User: The target is the amino-acid N-acetyltransferase from Coriobacteriia.

Target sequence: MNDLTHDRQQTNEYSLRKAIATDEQAVRALMHLGGMGLAADWQNATVAVDSNGTLIGYIRIQETSKGPHVAPVAVMPAWQGHGVGRALMQAELEQHHALKLVSRGDAAGFYHALGGTEISFDEISGDLEEDCEHCADRAACQPVAFILTLEATHG

Starting minibinder: SLSKKEKKKLKKEMAKRIIKVMKEFKKENKGKELTDELLDELIDILLNDKEAKKLAKKLGKSDKEFEEIVKEAILYYFFYPNGEEELLKRN

Co-folded model of the target and the binder:
Amino acid sequence: MNDLTHDRQQTNEYSLRKAIATDEQAVRALMHLGGMGLAADWQNATVAVDSNGTLIGYIRIQETSKGPHVAPVAVMPAWQGHGVGRALMQAELEQHHALKLVSRGDAAGFYHALGGTEISFDEISGDLEEDCEHCADRAACQPVAFILTLEATHG
Amino acid sequence: SLSKKEKKKLKKEMAKRIIKVMKEFKKENKGKELTDELLDELIDILLNDKEAKKLAKKLGKSDKEFEEIVKEAILYYFFYPNGEEELLKRN
């Protein structure tokens, strides 16, 4: 009964759920502060909330001609290192089985640890609505494209 | 380099300065919805605050790290219960 949540039920300090309409203002602020606009389909997402109902993490999936992409995953800095990003990714992988994404270079280690495989940017959809935040800073960001699959993250 | 005690003191000073600026901003914008435009205005105010910048430099924070601190502070202050208290503790 509890083995499905063994690694993700670290402290009962947060839980995952589907995004709902009342999350909009918090999601909008989180996206804007990350240099992104709020996508029309922003609600196609899973959120992590703490015991007070405060949003601490967000993952949006964009369906594209090249399959579902993560666009984006964001975790409040105070909650980084608590497994929130991994839990969000795993929740969406269970729905989609495979997800593509573009990672900042300094975050690539996280995706490698999740079992991600680096792929060519040719595999990433040109339809991706993710604002190329920090376009002026792209060379400094050194982005890496990944695919994650449910089988790789379990094993 | 800075001792653990000196870092803690400087972090608290920076948090207090950032909170003061945000309190003044909230007061000046009382009754307004916190739109993307107001968020951008606040970010600009904080990133250009001479006292906060000086404290960030003393702490060895890059411009990128300082921007992240500012954005996190805004989220805590405006969107978290007890956010002011948390900012004073976590910094």
């Amino acid at each position: 009964m509890n083995d499905l949540t063994h690694d993700r039920q670290q402290t009962n300090e947060y839980s995952l759920r589907k995004a709902i309409a009342t999350d909009e203002q918090a999601v909008r602020a989180l996206m804007h502060l990350g240099g992104m606009g709020l996508a029309a389909d922003w609600q196609n997402a899973t959120v992590a909330v703490d015991s007070n109902g405060t949003l601490i993490g967000y993952i949006r999936i964009q369906e594209t001609s090249k399959g579902p992409h993560v666009a984006p995953v964001a975790v409040m800095p105070a909650w980084q290192g608590h497994g929130v990003g991994r839990a969000l990714m795993q929740a969406e992988l269970e729905q989609h089985h495979a997800l593509k994404l573009v990672s900042r270079g300094d975050a690539a280690g996280f995706y490698h640890a999740l079992g991600g495989t680096e792929i060519s940017f040719d595999e990433i959809s040109g339809d991706l609505e993710e604002d190329c935040e920090h376009c002026a800073d792209r060379a400094a960001c050194q982005p890496v494209a990944f695919i994650l699959t449910l089988e790789a993250t379990h094993g | 380099s800075l001792s653990k005690k000196e870092k803690k003191k400087l972090k608290k000073e920076m948090a207090k300065r950032i909170i003061k600026v945000m309190k003044e901003f909230k007061k000046e914008n009382k009754g307004k919805e916190l739109t993307d435009e107001l968020l951008d205005e606040l970010i600009d105010i904080l990133l250009n605050d001479k006292e906060a910048k000086k404290l960030a430099k003393k702490l060895g924070k890059s411009d990128k790290e300082f921007e992240e601190i500012v954005k996190e502070a805004i989220l805590y202050y405006f969107f978290y219960p007890n956010g002011e208290e948390e900012l004073l503790k976590r910094n």

Model: All structures and binding effects discussed here come from computed models of the complex, not from measurements.

User: What do K71Y and L75Q do together in the binder's fourth helix?

Model: The starting design has no reliable placement on the target, so Lys71 and Leu75 have no known partners. The mutant underperforms in silico and is also unplaced. Losing a charge or a hydrophobic side chain could matter, but the effects cannot be separated.

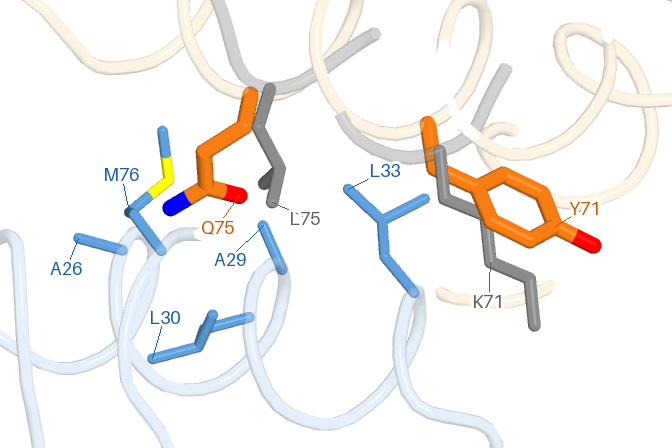
Binder replacements K71Y and L75Q near target Ala29, Leu30, Leu33 and Met76, with old side chains gray, new ones orange and target residues blue. Throughout, dashed lines are the polar contacts of just the one model drawn; the description keeps to bonds found in a majority of the models.

User: How about D36Q in the second helix, with R90L in the fifth?

Model: Neither Asp36 nor Arg90 has assignable contacts. Removing both charges is predicted to impair binding, and with the docking still uncertain, the cause is unclear.

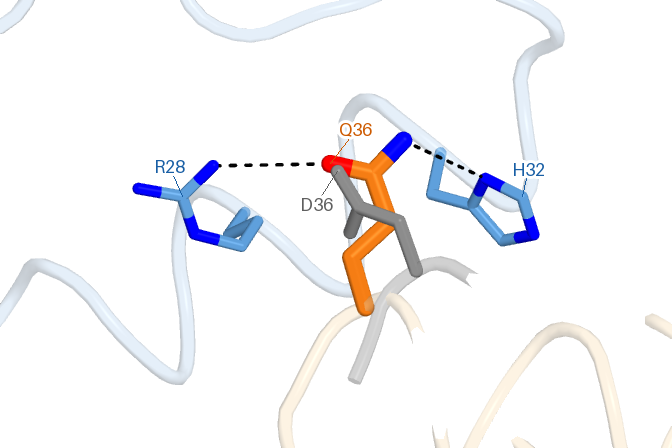
D36Q near target Arg28 and His32.

User: And R90H alone?

Model: Arg90 has no established partner, and predicted binding is unchanged. The shorter, mostly neutral histidine leaves the placement unresolved, so the starting design remains the running best.

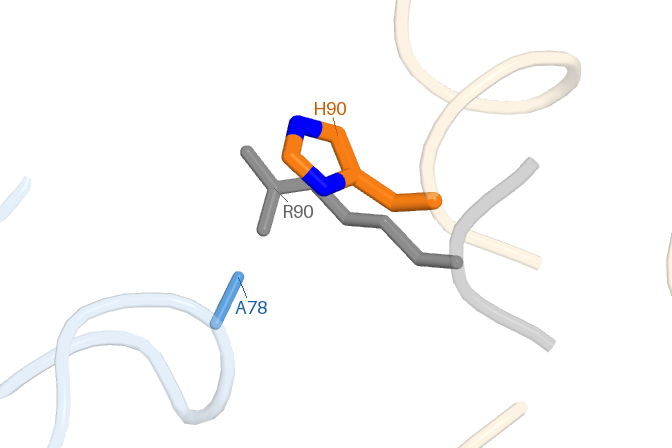
R90H near target Ala78.

User: What if L34A, in a loop, is paired with E72D in the fourth helix?

Model: Contacts are unknown for both Leu34 and Glu72. The pair is predicted to be tolerated, though shortening these side chains yields no dependable complex.

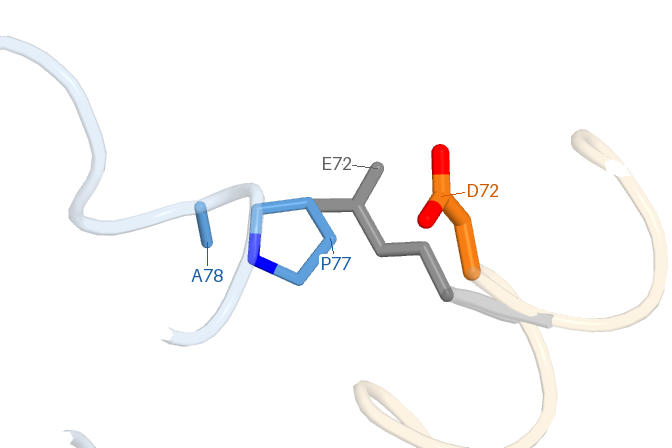
E72D near target Pro77 and Ala78.

User: What does E72D do by itself?

Model: Starting again from Glu72, with no defined partner, the mutant performs about like the running best in silico. Aspartate keeps the charge with one methylene fewer, which alone does not settle the binder.

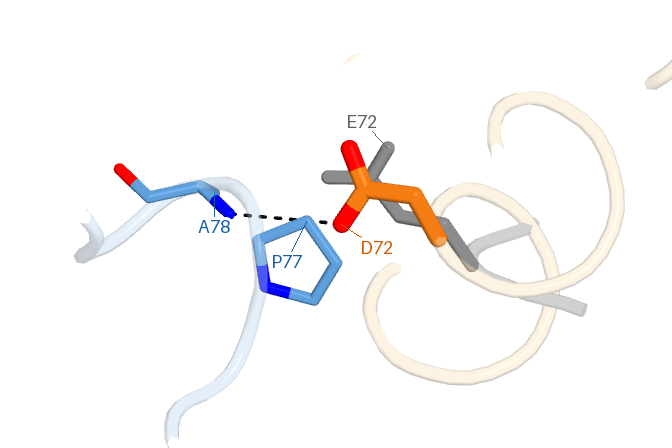
The single replacement E72D beside target Pro77 and Ala78.

User: How do I74V and F79Y fare in that same helix?

Model: What Ile74 and Phe79 touch is uncertain. Predicted binding is unchanged. Removing a methyl from one and adding a hydroxyl to the other brings no clear docking.

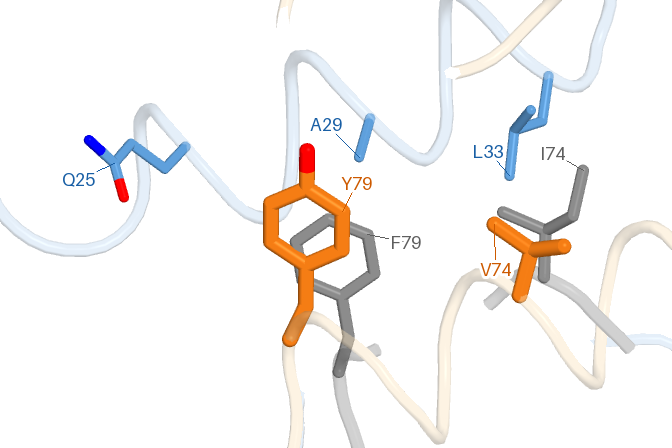
I74V and F79Y near target Gln25, Ala29 and Leu33.

User: What about D36W?

Model: Asp36 has no trustworthy contacts, and this replacement is predicted to be damaging. The mutant stays unplaced. Since the mutant carrying D36Q also fell behind, a small or acidic side chain may suit this position, though that remains an inference.

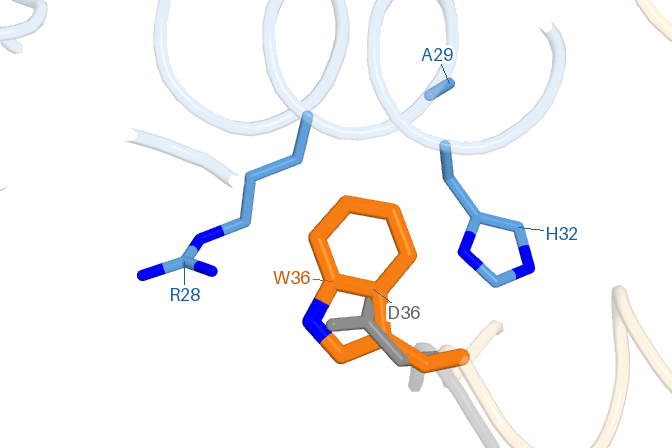
D36W near target Arg28, Ala29 and His32.

User: And L39F in the second helix, with K71Q?

Model: Neither Leu39 nor Lys71 can be matched to a target residue. Predicted binding is reduced, again without a credible arrangement. Both mutants that remove Lys71 underperform, but each has another replacement that could be responsible.

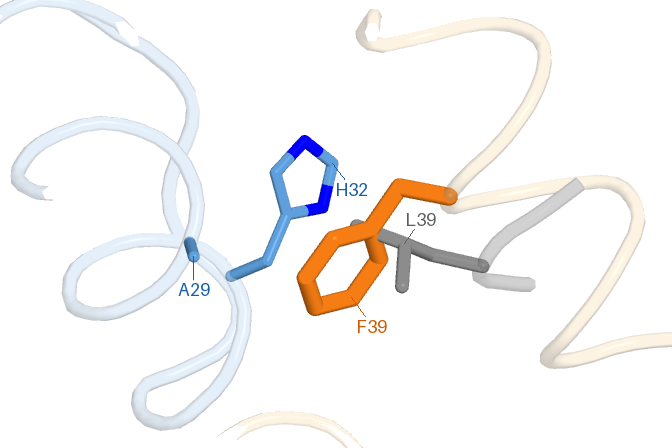
L39F near target Ala29 and His32.

User: What happens with Y80V, in the loop after the fourth helix?

Model: Tyr80 has no identifiable partner. Exchanging its ring for a small branched side chain is predicted to be tolerated, but with the complex still undefined, this says little about the interface.

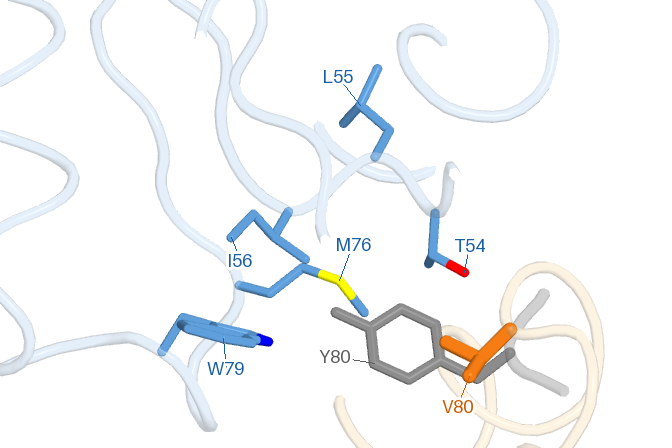
Y80V near target Thr54, Leu55, Met76 and Trp79.

User: What about I43L in the second helix, combined with E72D?

Model: Ile43 and Glu72 have no known contacts. This mutant outperforms the starting design in silico and becomes the running best, now with a defined placement. Binder Asp72 rests against target Pro77 and Ala78 and hydrogen-bonds to the Ala78 backbone, while binder Leu43 only grazes target Leu33.

Because E72D alone made no difference, I43L appears to matter, independently or through the pairing. Leucine's different branching might adjust how the binder's helices pack, but I43L is not tested alone.

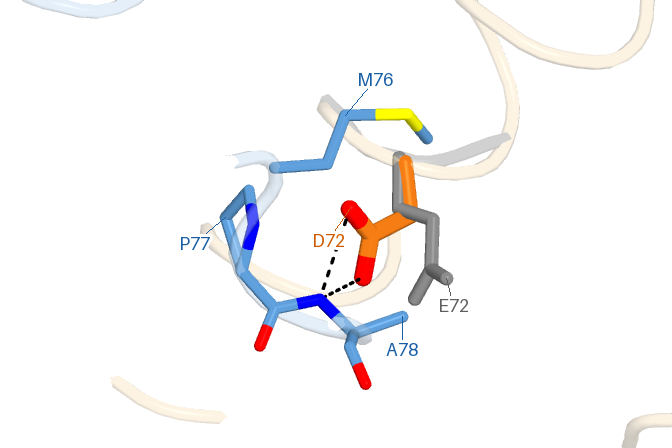
E72D beside target Met76, Pro77 and Ala78, with the old binder superimposed on the new pose.

User: On that running best, what do K11E and R90K do?

Model: Binder Lys11, in the first helix, has no persistent target contact, and Arg90 just brushes target Ala78. Predicted binding is unchanged. Neither new residue holds a contact, and binder Asp36 stops packing against target Arg28. Both replaced positions probably contribute little in this design, so even a charge reversal passes.

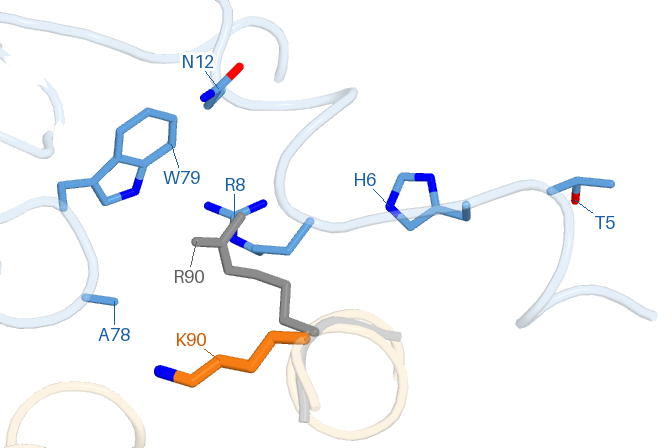
R90K with target Thr5, His6, Arg8, Asn12, Ala78 and Trp79.

User: And E33Q, in a binder loop?

Model: Glu33 makes glancing contact with target Gln25. The replacement is predicted to be tolerated, and the running best stays. Binder Gln33 keeps that faint touch, suggesting that the charge matters little at this edge.

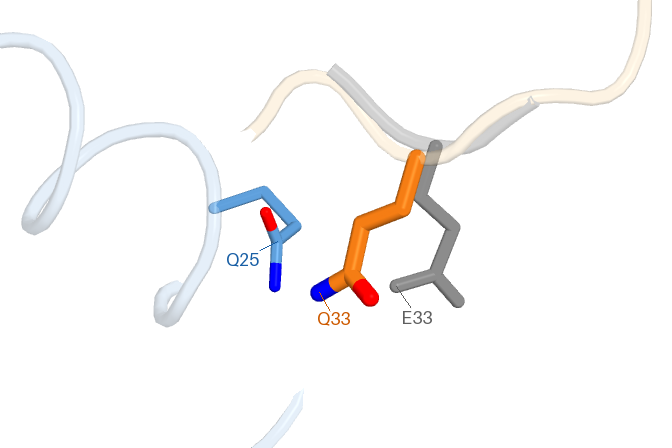
E33Q beside target Gln25.

User: How does Y80F fare?

Model: Binder Tyr80 hydrogen-bonds to target Asp50 and lies against Asp50, Asn52 and Thr54. The mutant comes out level in silico and is not carried forward. Phe80 retains only the Thr54 packing, so the hydroxyl and its hydrogen bond seem dispensable.

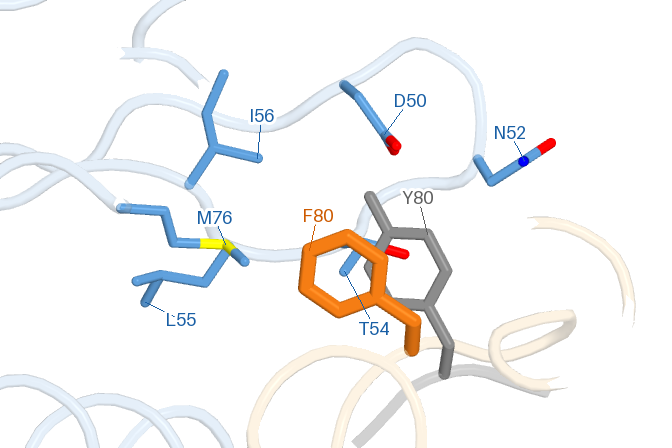
Y80F among target Asp50, Asn52, Thr54, Leu55 and Met76.

User: What does E68D do in the fourth helix?

Model: Binder Glu68 leans on target Pro77. Predicted binding is greatly improved, making this the running best. Asp68 still meets Pro77, and the contact changes lie elsewhere. Binder Tyr76 gains packing on target Thr54, binder Tyr80 reaches target Gly53, and binder Glu86 hydrogen-bonds to target Asn52, while binder Asp36 leaves target Arg28.

The shorter side chain may let the helix seat better, though the local contact alone does not explain so large a gain.

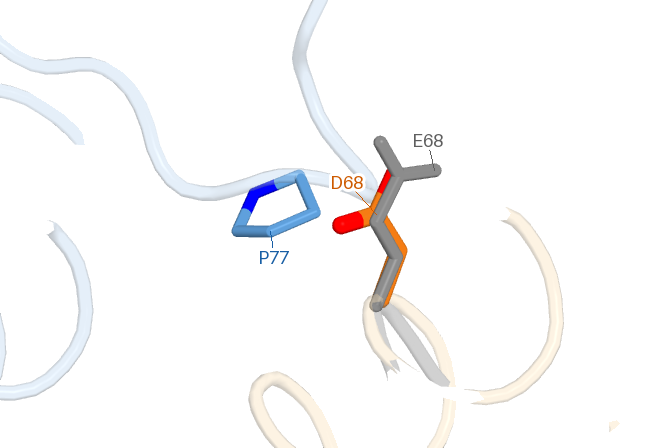
E68D against target Pro77.

User: And Y80P?

Model: In the running best, binder Tyr80 now lies along target Gly53, Thr54 and Leu55, hydrogen-bonding to the Leu55 backbone. The replacement is predicted to be advantageous and is kept. Pro80 touches only Thr54, and binder Asp36 loses a backbone hydrogen bond with target His32.

Lost contacts do not explain the gain. Valine and phenylalanine were neutral here in earlier backgrounds, so the tyrosine seems unnecessary, and proline may help by stiffening the loop.

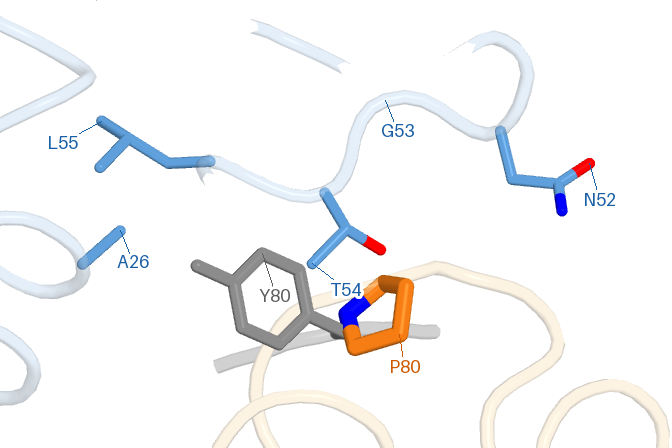
Y80P near target Asn52, Gly53, Thr54 and Leu55.

User: Which design is best overall, and what does this target want from a binder?

Model: The best carries I43L, E68D, E72D and Y80P. It far outperforms the start in silico and has a confidently modelled interface.

Final sequence: SLSKKEKKKLKKEMAKRIIKVMKEFKKENKGKELTDELLDELLDILLNDKEAKKLAKKLGKSDKEFEDIVKDAILYYFFPPNGEEELLKRN

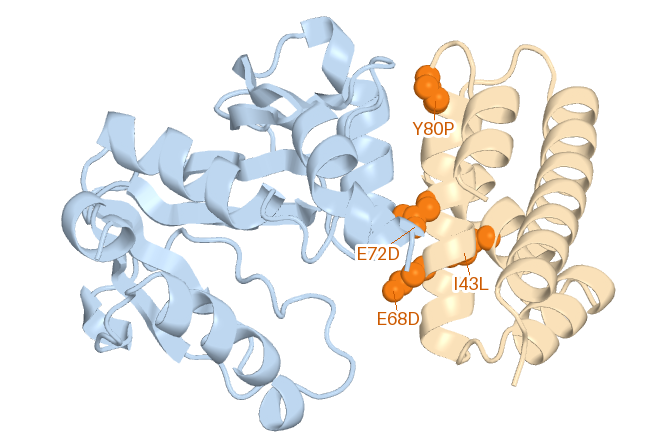
The final complex, with the target pale blue, the binder pale orange and side chains that differ from the start as orange spheres.

The predictions favor hydrophobic side chains against the target helix running from Gln25 to Leu33. Binder Leu75 covers target Ala29, Leu30 and Leu33, plus nearby Met76. Binder Phe79 meets target Gln25, Ala26 and Ala29, Ile74 meets Leu33, and Leu39 meets Ala29 and His32. Polar binder residues border this patch: Asp36 packs against target His32, Asp40 hydrogen-bonds to it, and Lys71 hydrogen-bonds to the target's Leu33 backbone. These roles rest mainly on the final model.

Beside target Pro77 and Ala78, the predictions favor short acidic residues at binder positions 68 and 72, the latter together with Leu43. Near target Thr54 they favor proline at 80 and show binder Tyr76 packing there while hydrogen-bonding to target Trp79. Binder Arg90 ends up in a salt bridge with target Asp50, whereas binder Glu86 hydrogen-bonds to target Asn52 but sits near Asp50's like charge.

The predictions argue against tryptophan at 36 and against the pairs K71Y with L75Q, D36Q with R90L, and L39F with K71Q. Those warnings are tentative, since all come from designs without a reliable placement.